Client: Which surface does my nanobody cover on this anti-sigma factor antagonist from unclassified Syntrophobacteraceae?

Target: MKINELKNDNVVILELEGRLDSSSLSDIESRLPGLIASGEQNILLDFSRLDYINSAGLRVLILAGKQLRKTGGRIVLCSMQEYIKEVFDISGFSNFFKILGSQSEALEAFR

Starting binder: QVQLQESGGGLVQPGGSLRLSCAASGTISGLELMGWYRQAPGKERELVASIFSDDLDFYAESVEGRFTISRDNVKNTLYLQMNSLKPEDTAMYYCRDFERGSWGQGTQVTVSS

Modelled complex:
């Protein structure tokens, strides 16, 4: 798992590459909560190069969403391949995240 | 081949409480994600609450603060404690193992005066 971190105005962008599962979570598990704890309010996750997600990966995202809601912040997801989106749909979690087609579309959601 | 069977539904007045049970025919301690879903007439099935293998829970906004999901790995049973029930909670309730679950018959919850 590789994470490329960018910032656009007040939005932190994490571009994810590889797998989001039990064996690959260590970086995102520390980085995502750390960004939120440091005061970041607007987080964008780009899934364009993510090939796999399971329930362990969903757990990380749910925890981040819960933390952000406590501070009035937002997490937006974008650029999912269809089979990744299906994991969110099947779990029922697609209703709790704003999921958009592209990074540019997602950046508009923060404006 | 774990089978899930919902029970505990019924008719209750607004403000009342119910506890739903989801009995499993096998071990649930290894199931990474389980949940309760509901479907009201004419609506799509929606997630109500979910629980991860480490007991991290998640709730739909409409039920947060009123419902509590839990599980008993000794009895292999998932629970949904529903308090402060409202008419809009009226639905068929289903439990599910995220990775393998087919839908069962469910248990009906009806909240009316």
């Amino acid at each position: 798992m590789k994470i490329n971190e960018l910032k656009n105005d007040n939005v932190v962008i994490l571009e994810l590459e590889g797998r989001l599962d039990s064996s690959s979570l260590s970086d995102i598990e520390s980085r995502l909560p750390g960004l939120i704890a440091s005061g970041e309010q607007n987080i964008l996750l780009d899934f364009s190069r993510l090939d796999y997600i399971n329930s362990a990966g969903l757990r990380v995202l749910i925890l981040a969403g819960k933390q952000l809601r406590k501070t009035g912040g937002r997490i937006v997801l974008c650029s999912m391949q269809e089979y990744i989106k299906e994991v969110f749909d099947i779990s029922g979690f697609s209703n709790f995240f704003k999921i958009l087609g592209s990074q540019s579309e997602a950046l508009e959601a923060f404006r | 081949q774990v089978q899930l069977q919902e029970s505990g539904g019924g008719l209750v007045q607004p403000g009342g409480s119910l506890r739903l049970s989801c009995a499993a025919s096998g071990t649930i301690s290894g199931l990474e994600l389980m949940g309760w879903y509901r479907q009201a007439p004419g609506k799509e099935r929606e997630l109500v609450a979910s629980i991860f293998s480490d007991d991290l829970d998640f709730y739909a906004e409409s039920v947060e603060g009123r419902f509590t999901i839990s599980r008993d790995n000794v009895k292999n049973t998932l629970y949904l404690q529903m308090n402060s029930l409202k008419p809009e909670d009226t639905a068929m309730y289903y439990c599910r193992d995220f990775e393998r679950g087919s839908w069962g018959q469910g248990t009906q919850v009806t909240v009316s005066s």

Consultant: A mostly helical patch, where the target's hydrophobic L58, I62, F93 and F96 lie alongside polar S55 and S91 and positively charged R59 and K66. Numbering is sequential along each chain, without an antibody scheme. All structures and binding outcomes here are computed, not measured.

Client: Would you expect E32I, F52W, D54Q and F58M to destabilise the complex?

Consultant: Yes, it is predicted to be greatly destabilised, with no reliable placement of the binder. In the starting design, our reference, CDR2's F52 and F58 pack against target I62, and D54 forms a salt bridge with target R59. Reshaping that packing while removing the charge may be responsible.

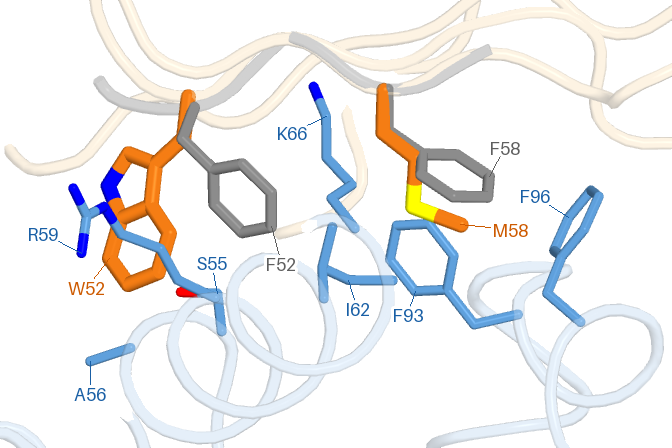
F52W and F58M overlaid on the reference pose near target R59, I62 and F93, with old side chains gray, new ones orange and target residues blue. The close-ups each come from a single predicted structure, whose polar contacts are dashed; the text goes by what most predictions agree on, which may be fewer bonds.

Client: How would S50D and L56Y change engagement with the target?

Consultant: They sharply weaken predicted engagement, leaving the binding position uncertain. Aspartate may bring an unpaired charge beside target F93, while tyrosine may crowd leucine's place against target R59 and L63.

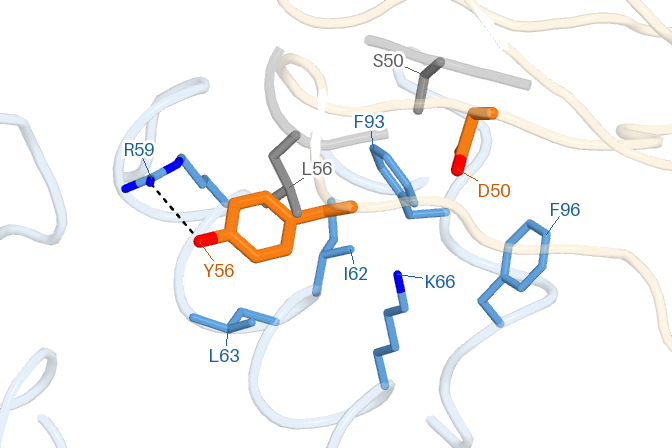
L56Y and S50D with target R59, L63 and F93.

Client: Is F52Q with F58L likely to harm binding?

Consultant: Yes, it is predicted to be very harmful, and no convincing complex emerges. Both binder rings covering target I62 disappear, and polar glutamine is probably a poor substitute there.

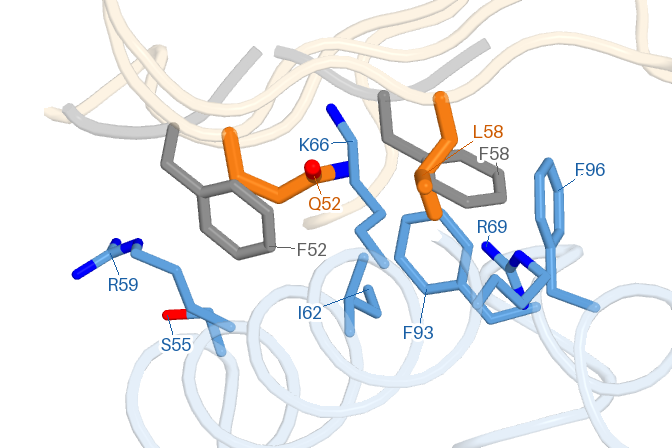
F58L and F52Q with target I62, F93 and F96.

Client: Could L33I, F52L, L56Y and F58G give a tighter hold?

Consultant: No, a far looser hold is expected, with no dependable orientation. All four original side chains pack against the target, including CDR1's L33 against target S55 and F93, so the blame cannot be assigned to one.

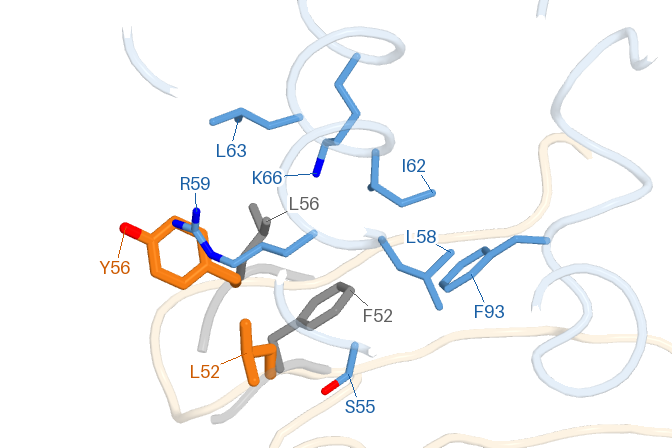
L56Y and F52L overlaid on the reference pose near target R59, I62 and L63.

Client: Does F52Y with F58D help or hurt?

Consulting the predictions, it hurts badly, and the docking is unresolved. Aspartate probably suits target I62, F93 and F96 poorly, since burying a charge is costly. The added hydroxyl's effect cannot be separated out.

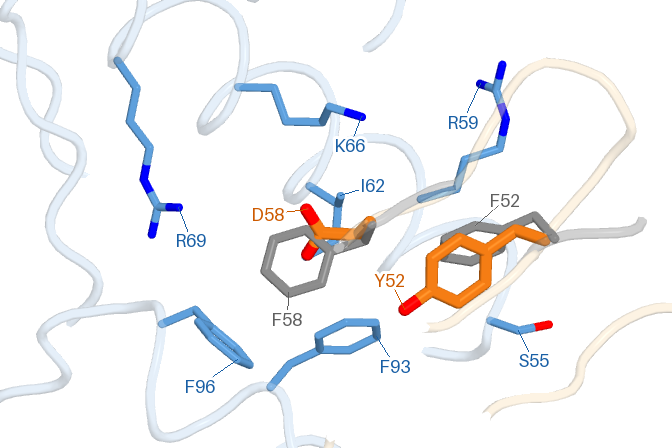
F52Y and F58D overlaid on the reference pose near target I62, F93 and F96.

Client: Does the design with G30S, L31I, E32Q and F58V enhance binding?

Consultant: Yes, predicted binding improves, and this becomes the reference. The smaller V58 still covers target I62 and F93, though not F96. Binder S50 now packs against target F93, and binder L56 trades target R59 for I62, while binder D57 loses its salt bridge to target K66. CDR2 may fit more comfortably, but the CDR1 mutations could contribute despite making little or no contact.

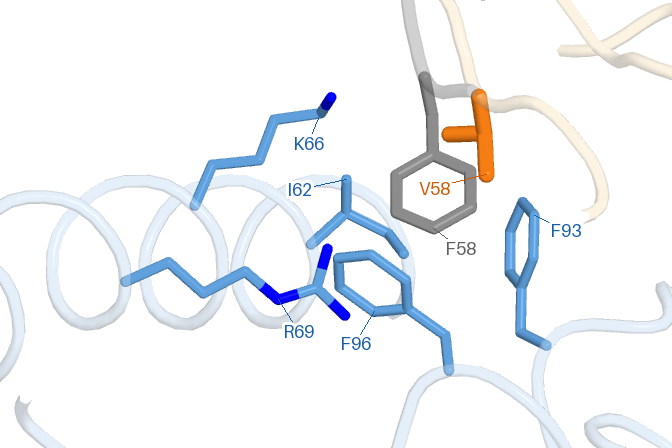
F58V with target I62, F93 and F96.

Client: Would you expect R96K and F98Y in CDR3 to destabilise the complex?

Consultant: Yes, lower stability is predicted. Lysine loses arginine's light touch on target I90. Tyrosine keeps target I90 and S91 but loses S55 and L58, perhaps because accommodating its hydroxyl shifts the ring.

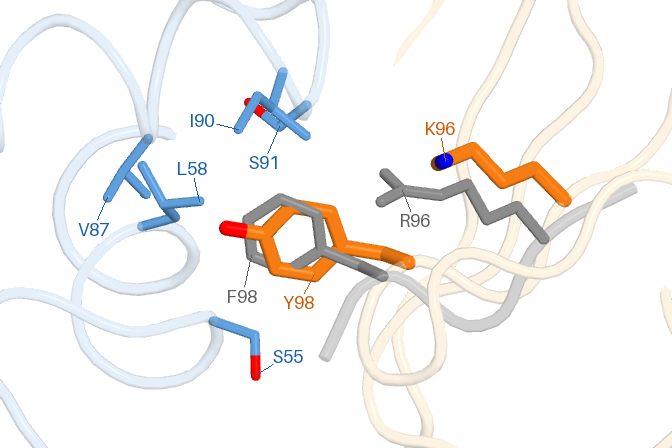
F98Y and R96K with target S55, L58, I90 and S91.

Client: How would L33K, L56I, R96W and F98N change engagement?

Consultant: Modelled engagement falls steeply, and the new contacts cannot be trusted. Binder L33 covers target F93, and binder F98 covers target L58 and I90; charged or polar replacements plausibly spoil that hydrophobic packing.

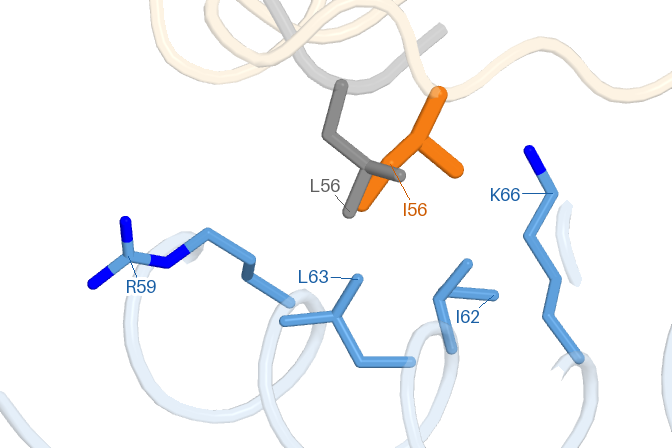
L56I with target I62, L63 and K66.

Client: Are L33V, D54N, L56W and F98H likely to be harmful?

Consultant: Yes, severe harm is predicted, without a clear bound arrangement. Asparagine cannot keep the salt bridge to target R59, and the other mutations shrink, enlarge or add polarity to packing side chains. Any could matter.

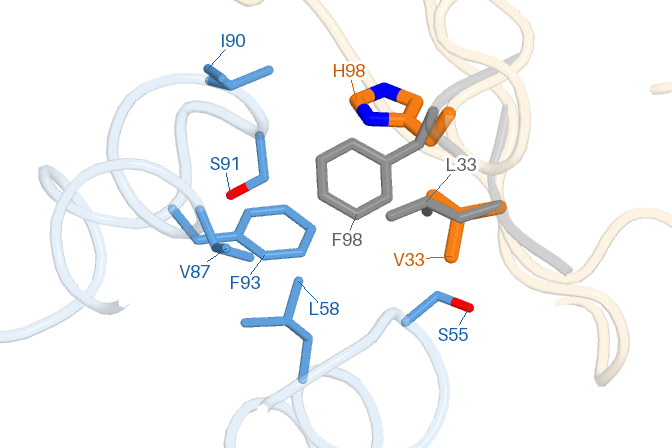
F98H and L33V overlaid on the reference pose near target S55, I90 and F93.

Client: Could F52L and D54N tighten the hold?

Consultant: No, the computed hold is much looser. L52 still reaches target R59 and F93 but leaves I62, and N54 loses the salt bridge. Despite some new contacts elsewhere, framework L47 also leaves target G92 and F93, suggesting that the binder sits differently.

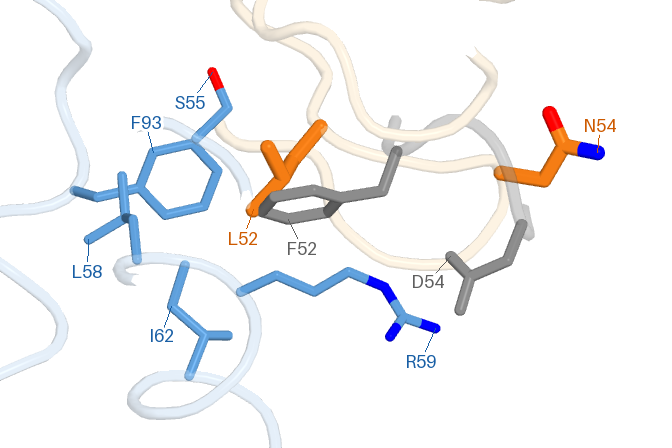
F52L and D54N with target R59, I62 and F93.

Client: Do S53R and G101N help or hurt?

Consultant: They help predicted binding, and both join the reference. Neither position contacts the target consistently, so the effect may be indirect. Binder L47 gains packing against target F96, and binder R96 hydrogen-bonds to the backbone of target I90, though the contacts don't reveal why.

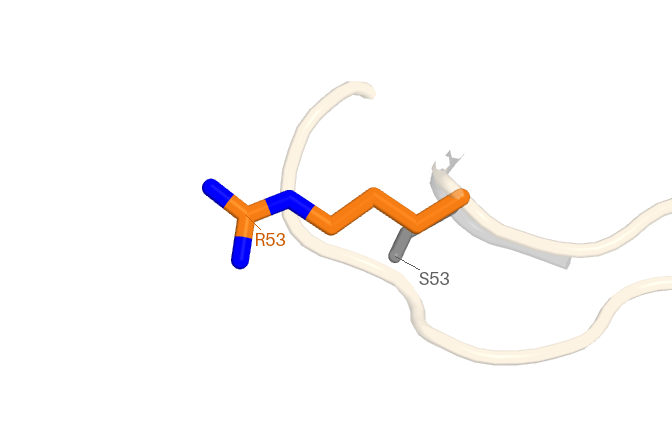
S53R, with no target residue close enough to be drawn.

Client: Does the design with Q32N, L56R, Y59F and E99T enhance binding?

Consultant: No, predicted binding drops greatly, and the binder has no settled position. In the reference, L56 lies against target I62, L63 and K66, where arginine could meet charge repulsion. Threonine may also sacrifice E99's hydrogen bonds to target S55.

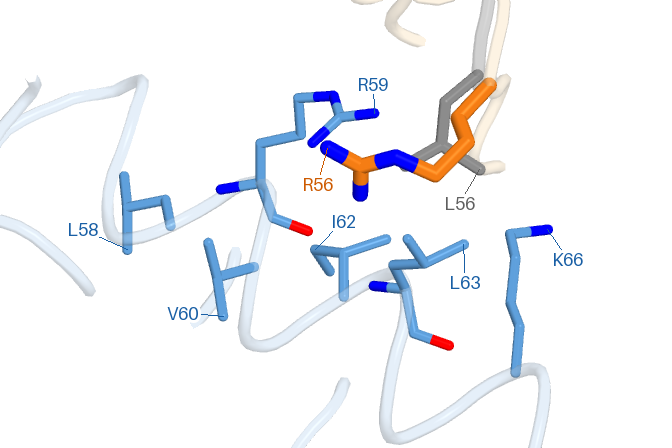
L56R overlaid on the reference pose near target R59, L63 and K66.

Client: Would L33P, S50G, D57G and F98L destabilise the complex?

Consultant: Yes, strongly, according to the prediction, which offers no credible binding mode. Proline and glycine may distort or loosen the loops meeting target F93 and K66, while leucine removes the ring against target I90 and S91.

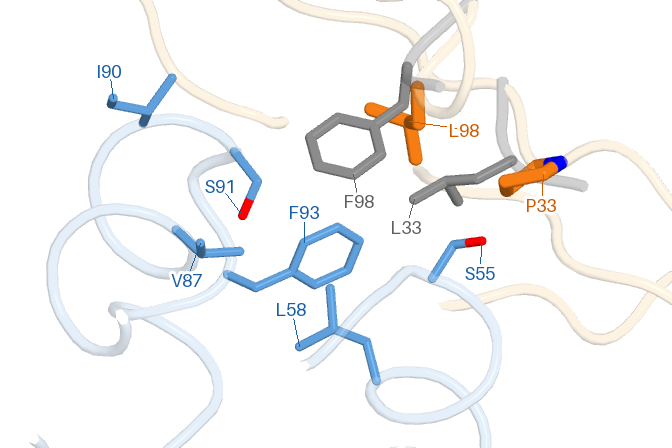
F98L and L33P with target I90, S91 and F93.

Client: How would S50T and Y59F change engagement?

Consultant: They weaken it greatly in the model. T50 still meets target F93, while F59 loses a glancing contact with target F96. Binder F98 leaves target I90, and binder E99 loses its bond to the backbone of target S55. The local contacts hardly explain so large a drop.

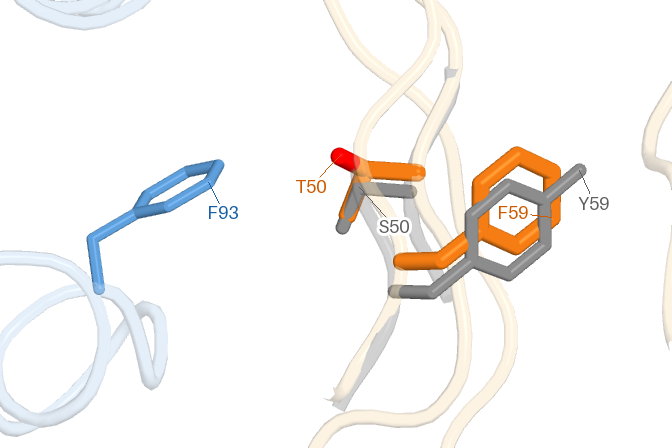
S50T and Y59F with target F93.

Client: Is D55G with E99D likely to be harmful?

Consultant: No, a benefit is predicted, making this the reference. The shorter D99 keeps a hydrogen bond to target S55 but gives up the backbone bond and packing there. Binder Q32 now packs against target S55, binder F52 reaches target L58, and binder D57 regains its salt bridge to target K66. G55 makes no lasting contact, but might let CDR2 relax.

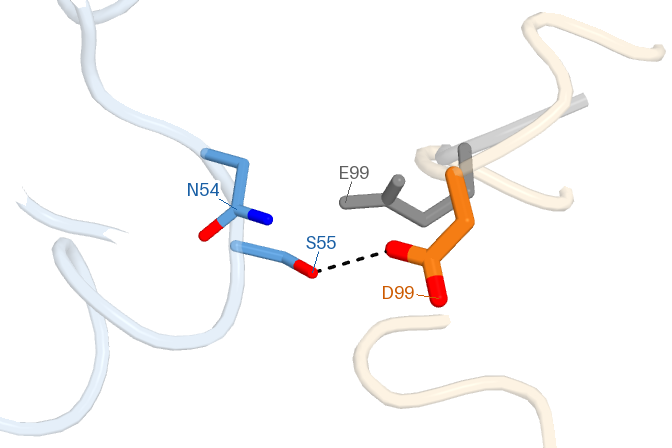
E99D with target N54 and S55.

Client: Could S50V and F52R give a tighter hold?

Consultant: No, the expected hold is far looser, and its geometry is uncertain. F52 sits among target L58, R59, I62 and F93, so arginine would probably bury a positive charge near another one.

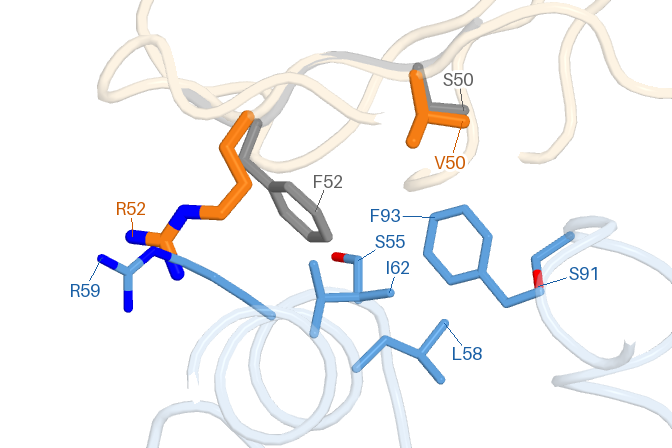
F52R and S50V overlaid on the reference pose near target L58, R59, I62 and F93.

Client: Do S50R, L56M, V58P and R96K help or hurt?

Consultant: They hurt predicted binding greatly. P58 keeps valine's contacts, and R50 gains hydrogen bonds to the backbone of target S91 and G92. However, framework Y37 loses target S91, M56 retains only target L63, and K96 loses the bond to target I90. The bulky arginine may displace more than it adds.

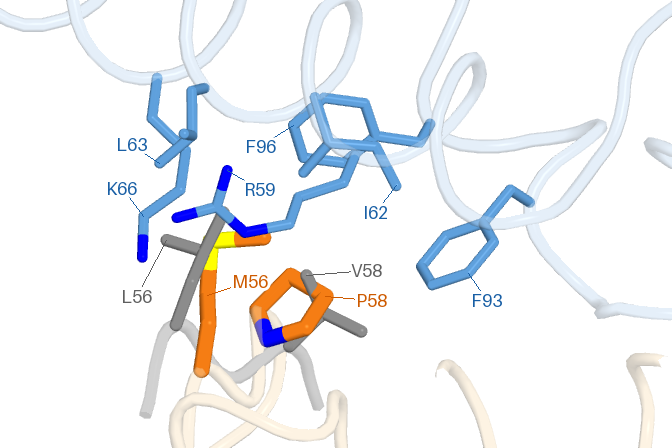
L56M and V58P with target I62, L63, K66 and F93.

Client: Which design is best overall?

Consultant: The one carrying G30S, L31I, E32Q, S53R, D55G, F58V, E99D and G101N. Its predicted binding is far better than the starting design's, and its interface is modelled with confidence.

Final binder: QVQLQESGGGLVQPGGSLRLSCAASGTISSIQLMGWYRQAPGKERELVASIFRDGLDVYAESVEGRFTISRDNVKNTLYLQMNSLKPEDTAMYYCRDFDRNSWGQGTQVTVSS

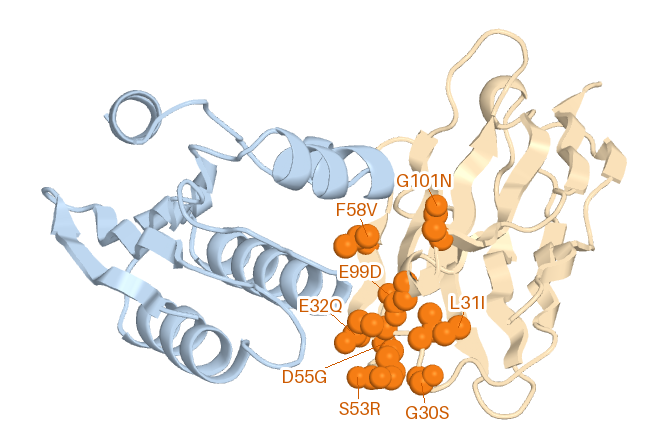
The whole final complex, with the target pale blue, the binder pale orange and side chains that differ from the start as orange spheres.

Client: What does this target want from a binder?

Consultant: The predictions favor hydrophobic cover from binder L33, L47, F52, L56 and V58 over the patch around target I62 and F93, with binder F98 against target L58 and I90 and a small serine at binder position 50. Around that, they favor acidic D54 and D57 opposite target R59 and K66, and hydrogen bonds from binder Y37, R96 and D99 to target S91, I90 and S55, respectively.

They disfavor charges on the hydrophobic patch and replacements of binder S50, F52, D54, L56 or F98, even conservative ones. Those mutations always come with others, so each position's individual importance remains an inference.